A tryptophan on a helix of nucleoside 2-deoxyribosyltransferase, from the FCB group of bacteria, was the most distinctive residue of this target site, a broad aromatic ring amid many polar and charged side chains. Facing it was an 85-residue minibinder with three helices.

Target sequence: MTNPDTLLVYLAGHIHGGWRDHVRKLCAEKGLEITFKGPCEDHGLSDDIGVKVLGVSESNVGESGYFPRVKDDLGGRVNDLRTRVWIARCDLLIAYFDEDHTNYRQWNTSSDIGEAARHNKPVIVVHGPGFRHSLKELDARADFVVNNLEQAVETLAYICEK

Starting binder sequence: SLTLSAEEARRILDELYERMRRIIERRMRRRGPGDDEEEDAEDLEALEQFRRSAQNSLRDYIAGEISVYEFRRNVRGMREFLSFQ

In silico complex, binder last:
């Protein structure tokens, strides 16, 4: 259970590159009391969670289908529940669009922004100049737009100012 | 539970691309011919980036690089992005 006085921040974005660790480190260096949530960062558990919960294995999946596909589907469903729970409970969402990972993953972040908006949660969008045009409609809907993670942390530091 | 065939995945992404294309074409028609060529060019580049992202998602899904969960999340995100437009 998080301390009621601690800011709960949801970190939306791709799951690679260590950027969440970078944000957490910068916030810790500034002494900020923030609880971060996001996708499960244990990739093994995240991949396996659905079949683990339901006791599905390669040996018992036979007539229900191909095990890798069943595992991916069930895991996806549980991970989506996790995402919906924590976005609904966060105080604010940071959406990170990384120019170095410009593939399909930026659309998952758009989905998370939509979920935050449905709960009236403040949204900070983080992207460099390479996304200025392609994200301009989304930027117009964001509460604040910054160009790098350091600026996002600076914004959080101000929000946390006593 | 499953799963999308390659053909089904392609059809889903083609429909999303056509939605984006219709949005861009409507914007260009509203601005009229020659009123803002730079804005038209930027919108066409955004459409091309959308096409490229969709093609990458399909390629990665067919190759097994992403799960059906990740593919479905990409589709959901593209739909959400389109709703902002």
């Amino acid at each position: 259970m998080t301390n009621p006085d601690t800011l709960l921040v949801y970190l939306a974005g791709h799951i690679h590159g260590g950027w969440r660790d970078h944000v957490r480190k910068l916030c810790a260096e500034k002494g900020l009391e923030i609880t971060f949530k996001g996708p499960c960062e244990d990739h093994g558990l995240s991949d396996d969670i659905g079949v683990k919960v339901l006791g599905v294995s390669e040996s018992n999946v036979g007539e229900s289908g191909y095990f890798p596909r069943v595992k991916d589907d069930l895991g996806g469903r549980v991970n989506d529940l996790r995402t919906r729970v924590w976005i609904a409970r966060c105080d604010l969402l940071i959406a990170y669009f990384d120019e170095d990972h410009t593939n399909y993953r930026q659309w998952n972040t758009s989905s998370d922004i939509g979920e935050a908006a449905r709960h009236n949660k403040p949204v900070i969008v983080v992207h460099g100049p390479g996304f200025r045009h392609s994200l301009k409609e989304l930027d117009a809907r964001a509460d604040f737009v910054v160009n790098n993670l350091e600026q996002a942390v600076e914004t959080l530091a101000y929000i946390c100012e006593k | 539970s499953l799963t999308l065939s390659a053909e089904e995945a392609r059809r889903i992404l083609d429909e999303l691309y056509e939605r984006m294309r219709r949005i861009i074409e409507r914007r260009m028609r509203r601005r009229g011919p020659g009123d803002d060529e730079e804005e038209d060019a930027e919108d066409l580049e955004a459409l091309e980036q959308f096409r490229r992202s969709a093609q990458n998602s399909l390629r990665d899904y067919i190759a097994g690089e992403i799960s059906v969960y990740e593919f479905r999340r990409n589709v959901r995100g593209m739909r959400e992005f389109l709703s902002f437009q």

All structures were computed rather than measured, as was every verdict on whether a change strengthened, weakened or preserved binding. Each mutant was built on the best design so far, and every changed residue belonged to the binder.

S57L replaced Ser57 of helix 2, which only grazed the target's Tyr104. With S57L, the binder was predicted to grip the target better, and the change was kept. Leu57 made no steady target contact in this model, although the binder's Asp43 gained a hydrogen bond to the target's His133. Local contacts did not explain the gain; leucine's greater preference for helices may have contributed.

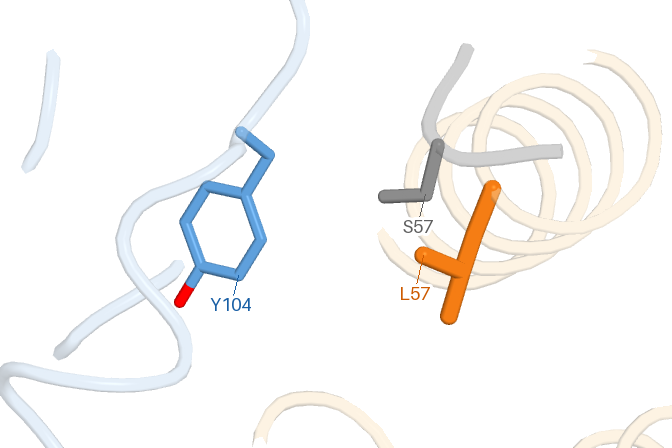
S57L beside the target's Tyr104, with the old side chain gray, the new one orange and the target residue blue. Dashes in these pictures mark polar contacts in a single prediction; the text follows the consensus of the predictions, so the two can differ.

F84L changed Phe84 of helix 3, whose ring lay against the target's Ser110, Ile113, Leu138 and Arg141. Predicted affinity worsened, so phenylalanine stayed. Leucine still reached Leu138 and Arg141 but lost Ser110 and Ile113, suggesting that a smaller hydrophobic side chain could not span this patch.

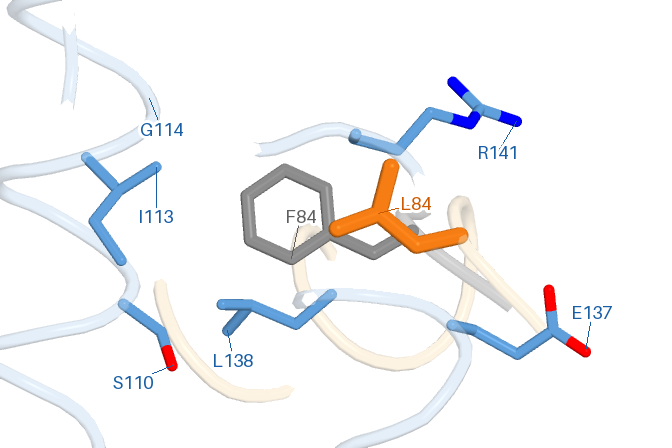
F84L among the target's Ser110, Ile113, Leu138 and Arg141.

D35G+E42L+R73H altered loop residue Asp35, which had no steady target contact; Glu42 of helix 2, which touched and hydrogen-bonded to the target's His133; and Arg73 of helix 3, which brushed the target's Asp80 and Asn108. Carrying these changes, the mutant was predicted to be a stronger binder, and it became the best design so far. Leu42 rested on His133 without the hydrogen bonds, while contacts at the other positions were unchanged. A nonpolar surface may have suited the histidine ring, and glycine the loop, but no single change could be credited.

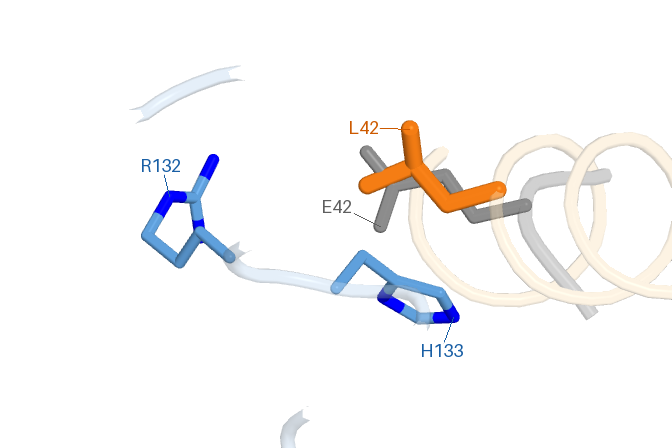
E42L beside the target's Arg132 and His133.

L42F+H73M+F84Y replaced Leu42 on the target's His133, His73 near its Asp80 and Asn108, and Phe84 on the patch around its Ile113 and Leu138. Following these changes, computed binding was reduced, and none was kept. Phe42 added a backbone hydrogen bond to His133, Met73 remained at the fringe, and Tyr84 hydrogen-bonded to the target backbone at Ser110 and Gly114. Burying a hydroxyl means stripping away its water, a cost the new bonds may not have repaid, though the other changes could also have been responsible.

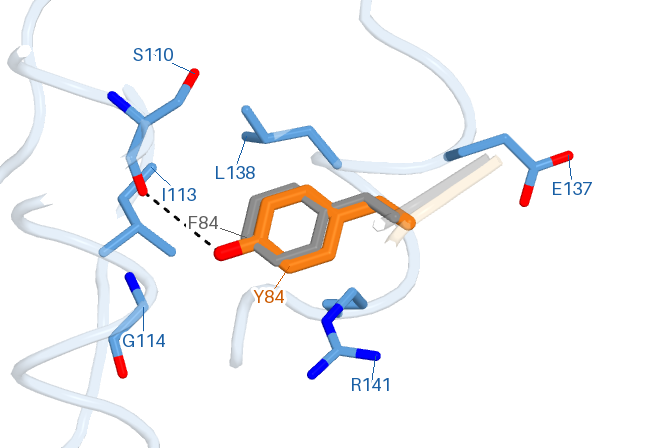
F84Y with the target's Ser110, Ile113, Gly114 and Leu138.

E70L changed Glu70 of helix 3, which formed a salt bridge with the target's Arg105. With E70L, the modelled grip was worse, and glutamate was retained. Leu70 lay against the target's Asp72 instead. Trading a charge pair for a hydrocarbon beside a carboxylate was probably a poor exchange.

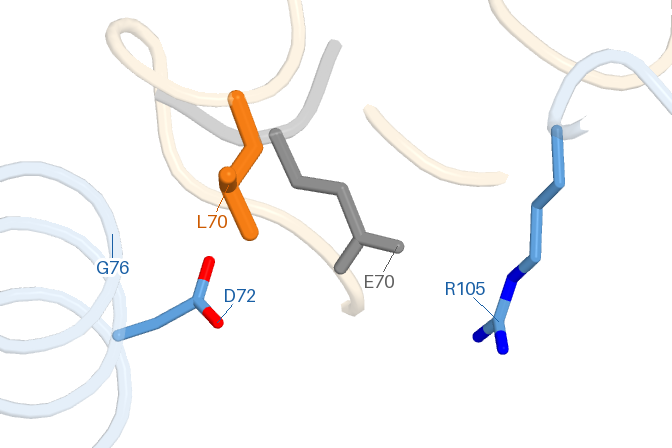
E70L with the target's Asp72, Gly76 and Arg105.

D60Y replaced Asp60 of helix 2, which touched the target's Tyr104 and shared a hydrogen bond with it. Computed affinity worsened, and the change was dropped. Tyr60 merely skimmed the target's Asn103, and the binder's Asn56 also lost contact with Tyr104. The bulky ring apparently could not reproduce the short carboxylate's fit.

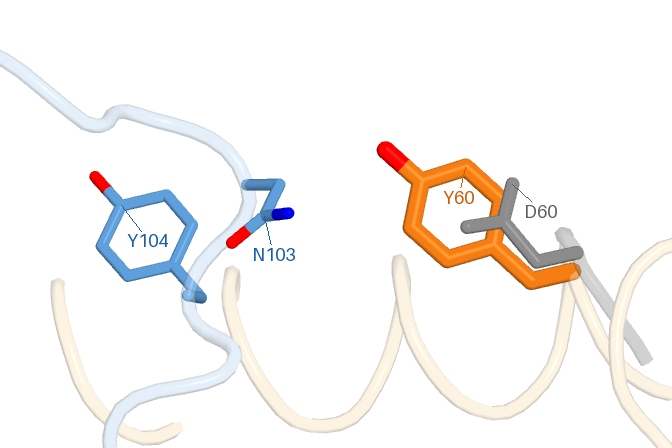
D60Y beside the target's Asn103 and Tyr104.

R27K+D43N+Y69M involved every helix. Arg27 of helix 1 paired with the target's Glu137 but sat near its positively charged Lys136. Asp43 of helix 2 bonded to the target's His133 and Lys136, and Tyr69 of helix 3 covered the target's Asp73 and Gly76. Carrying these changes, the mutant was expected to bind more strongly than the best design so far, and took its place.

Lys27 kept the salt bridge, and neither it nor the binder's Arg31 now crowded Lys136. Asn43 gave up the charge pair but kept a hydrogen bond to His133. Met69 added packing and a backbone hydrogen bond with the target's Asp72, while the binder's Val68 and His73 gained hydrogen bonds to the target's Asp72 and Asp80, respectively. Less repulsion and a closer seating of helix 3 were both plausible reasons, but they could not be separated.

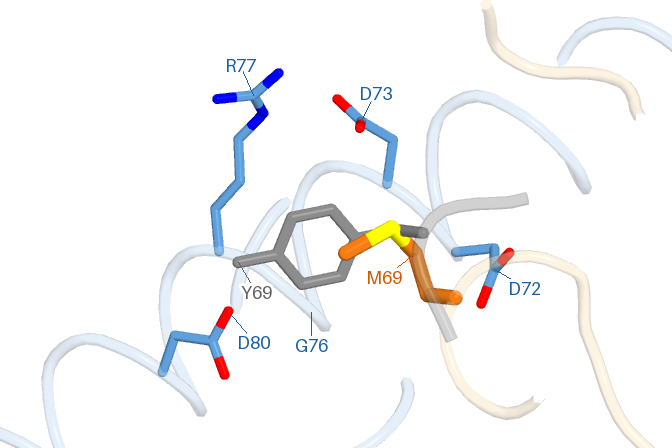
Y69M with the target's Asp72, Asp73, Gly76 and Asp80.

R52L+S67Y+M78Y changed Arg52 of helix 2, which leaned on the target's Thr102; loop residue Ser67, hydrogen-bonded to the target's Asp72; and Met78 of helix 3, which lay on the target's tryptophan, Trp107. Following these changes, predicted binding was greatly reduced, and the mutant was set aside. It could not be placed reliably on the target, so there were no new contacts to read. Either tyrosine may have been too large for its space.

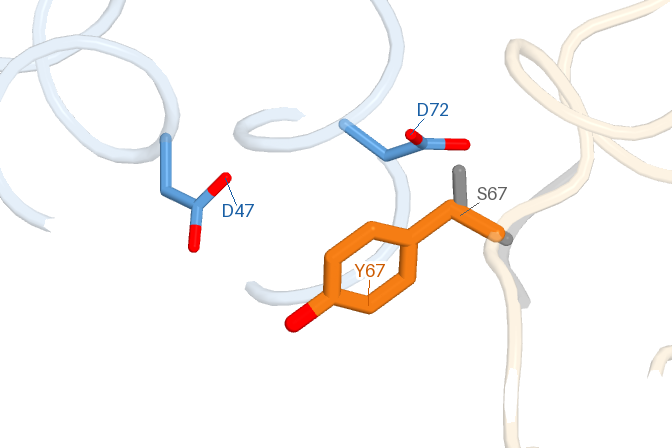
S67Y, laid onto the earlier design's pose, near the target's Asp47 and Asp72.

E39A+E80I+F84Y combined tyrosine at position 84 with changes to Glu39 of helix 2, paired with the target's Lys136, and Glu80 of helix 3, paired with the target's Arg118 and stretched across its Ser110, Ser111 and Gly114. With these changes, the predicted grip was worse, and none was carried forward. Ala39 only brushed the target's His133, Ile80 kept just the serines, and Tyr84 again bonded to the target backbone. The lost salt bridges were a likely cost, though the tyrosine may have shared the blame.

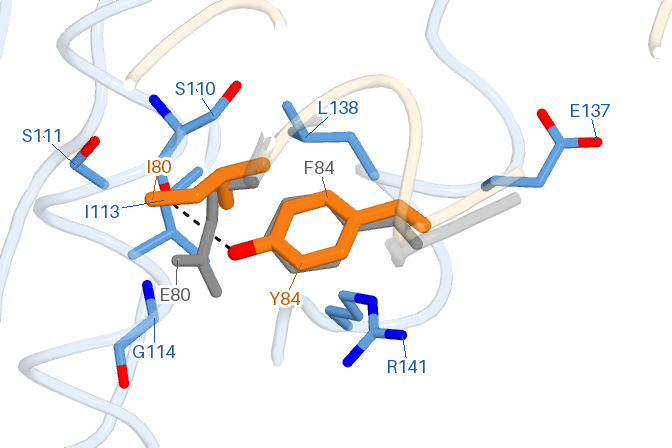
F84Y and E80I with the target's Ser110, Ser111, Gly114 and Leu138.

Q49L+M69K+R76Y replaced Gln49 of helix 2, hydrogen-bonded to the target's His101; Met69, on the target's Asp72, Asp73 and Gly76; and Arg76 of helix 3, paired with the target's Asp80. Modelled affinity worsened sharply, and the mutant was discarded. Leu49 shifted to the target's Trp107 and Tyr76 to its Ser111. Lys69 took over the salt bridge to Asp80 but left Asp72 and Asp73, and the binder's His73 lost hold of Asp80. The replacement charge pair seemingly could not make up for the disrupted network.

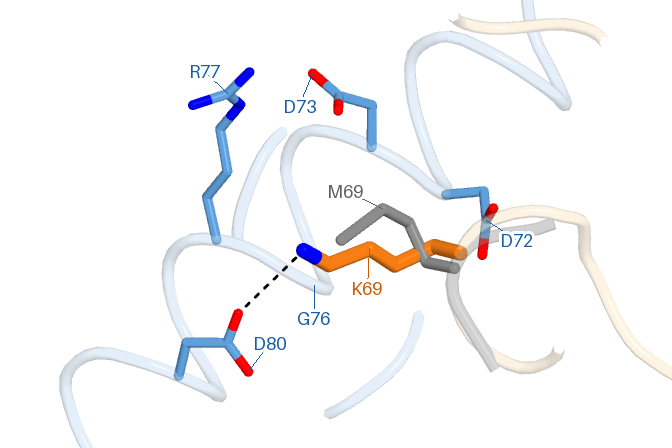
M69K with the target's Asp72, Asp73, Gly76 and Asp80.

L2V shortened Leu2, in the binder's N-terminal loop, which nestled against the target's Tyr66, Arg69 and Asp73. Carrying L2V, the mutant was predicted to be a weaker binder than the best design so far, so leucine stayed. Val2 made no lasting target contact, and the binder's Val68 lost its backbone hydrogen bond to the target's Asp72. Valine was probably too short to anchor this end of the chain.

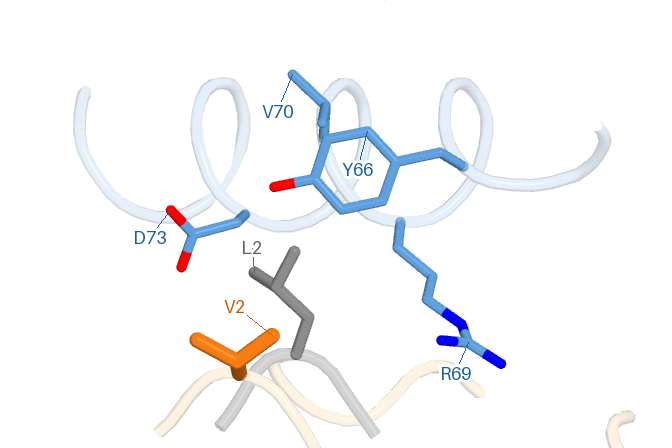
L2V with the target's Tyr66, Arg69, Val70 and Asp73.

F81N changed Phe81 of helix 3, which rested on the target's Trp107. Following F81N, computed binding was greatly reduced, and the change was rejected. No dependable bound arrangement emerged. Because this change came alone, it singled out position 81 as important, presumably because a small polar amide could not cover the tryptophan as a phenyl ring did.

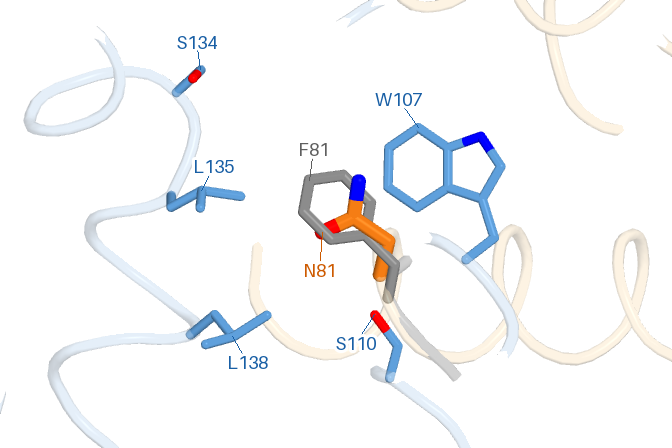
F81N, laid onto the earlier design's pose, with the target's Trp107, Leu135 and Leu138.

Q49K+E70R+F81I altered Gln49, Glu70 and Phe81, the respective partners of the target's His101, Arg105 and Trp107. With these changes, the binder was expected to grip far worse, and none was kept. Its position on the target became uncertain. Arg70 may have repelled Arg105, and isoleucine may have covered Trp107 poorly; both ideas agreed with the earlier single changes at those positions.

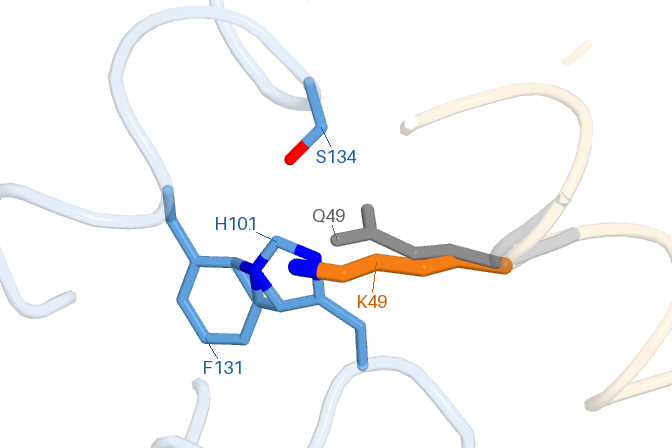
Q49K, laid onto the earlier design's pose, with the target's His101, Phe131 and Ser134.

T3V+Q49V+F84Y replaced loop residue Thr3 on the target's Arg69, Gln49 on its His101, and Phe84 on the patch around its Leu138. Predicted affinity worsened, and the best design so far stood. Val3 kept Arg69, but Val49 had no steady partner. Tyr84 left the target's Ser110 and Ile113 and lay against its Glu137, Leu138 and Arg141. The losses at position 49, position 84 or both could have explained the decline.

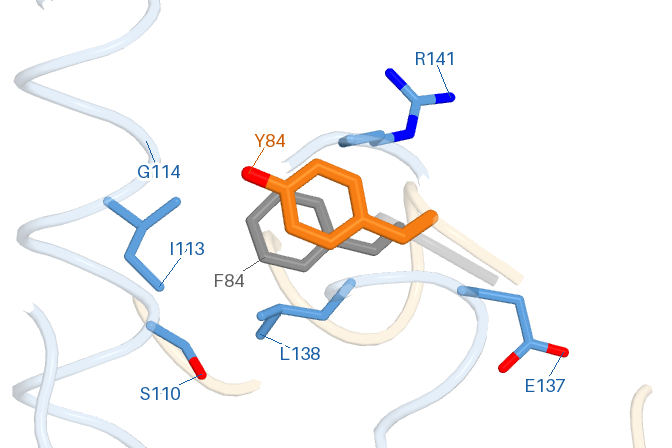
F84Y with the target's Ile113, Glu137, Leu138 and Arg141.

M78F put a ring in place of Met78, which lay on the target's Trp107. Carrying M78F, the mutant was modelled as a weaker binder than the best design so far, and methionine stayed. Phe78 touched both Trp107 and the target's Tyr104, so the contacts did not explain the result. Flexible methionine may simply have fitted with less strain.

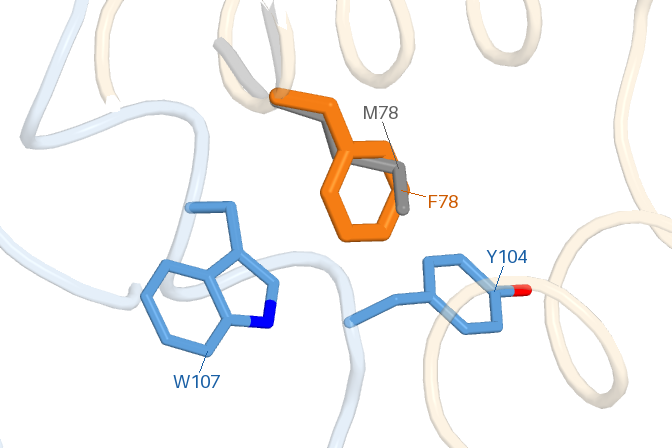
M78F beside the target's Tyr104 and Trp107.

N74I+F81G+F84I changed Asn74 of helix 3, which touched the target's Tyr104 and hydrogen-bonded to its Asn108, along with the phenylalanines on its Trp107 and Leu138. Following these changes, predicted binding was greatly reduced, and all were dropped. The model offered no trustworthy complex. Removing both rings probably hollowed out the hydrophobic interface, and glycine may also have loosened the helix.

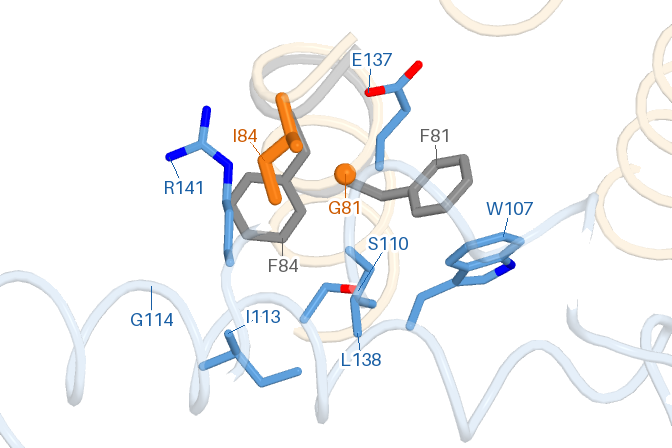
F84I and F81G, laid onto the earlier design's pose, with the target's Trp107, Ile113 and Leu138.

T3D+N43S+E80N replaced Thr3 on the target's Arg69, Asn43 on its His133, and Glu80, the partner of its Arg118. With these changes, the computed grip was far worse, and the mutant was not kept. Asp3 gained a salt bridge to Arg69, but neighbouring Leu2 lost the target's Arg69 and Asp73. Ser43 preserved the hydrogen bond, while Asn80 held only the target's Ser111. The losses at positions 2 and 80 plausibly outweighed the new charge pair.

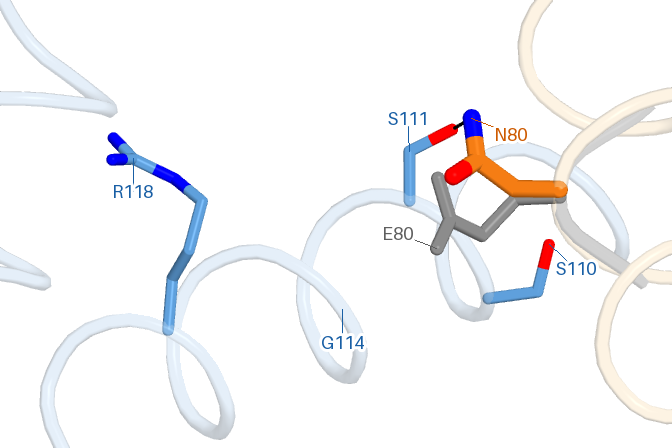
E80N with the target's Ser110, Ser111, Gly114 and Arg118.

The best design overall carried R27K+D35G+E42L+D43N+S57L+Y69M+R73H. It was predicted to bind far better than the starting design, and its interface was modelled with confidence.

Final binder sequence: SLTLSAEEARRILDELYERMRRIIERKMRRRGPGGDEEEDALNLEALEQFRRSAQNLLRDYIAGEISVMEFRHNVRGMREFLSFQ

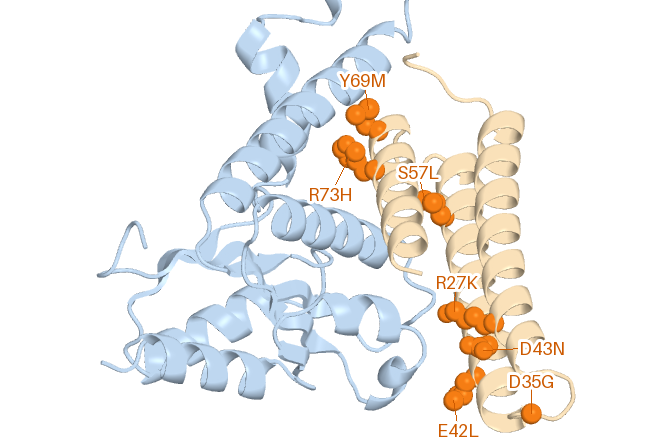
The whole final complex, with the target pale blue, the binder pale orange and side chains that differ from the start as orange spheres.

The predictions favored a hydrophobic centre of closely matched shapes: the binder's Phe81 and flexible Met78 on the target's Trp107, and its Phe84 across the target's Ser110, Ile113, Leu138 and Arg141. Farther out, they favored leucine at binder position 2, long enough to reach the target's Tyr66, and acidic side chains at positions 60 and 70, facing the target's Tyr104 and Arg105.

Evidence from combined changes, and therefore less certain, supported the binder's Glu39, Arg76 and Glu80 opposite the target's Lys136, Asp80 and Arg118. The same caution applied to the binder's Gln49 at the target's His101, Leu42 and Asn43 at its His133, and Met69 along its Asp72 and Asp73.

The predictions argued against giving up the ring at binder position 81 or 84, adding one at 60 or 78, or replacing the salt bridge at 70 with a hydrophobic contact. No mutant with tyrosine at 84 came out ahead, even when its modelled interface gained hydrogen bonds.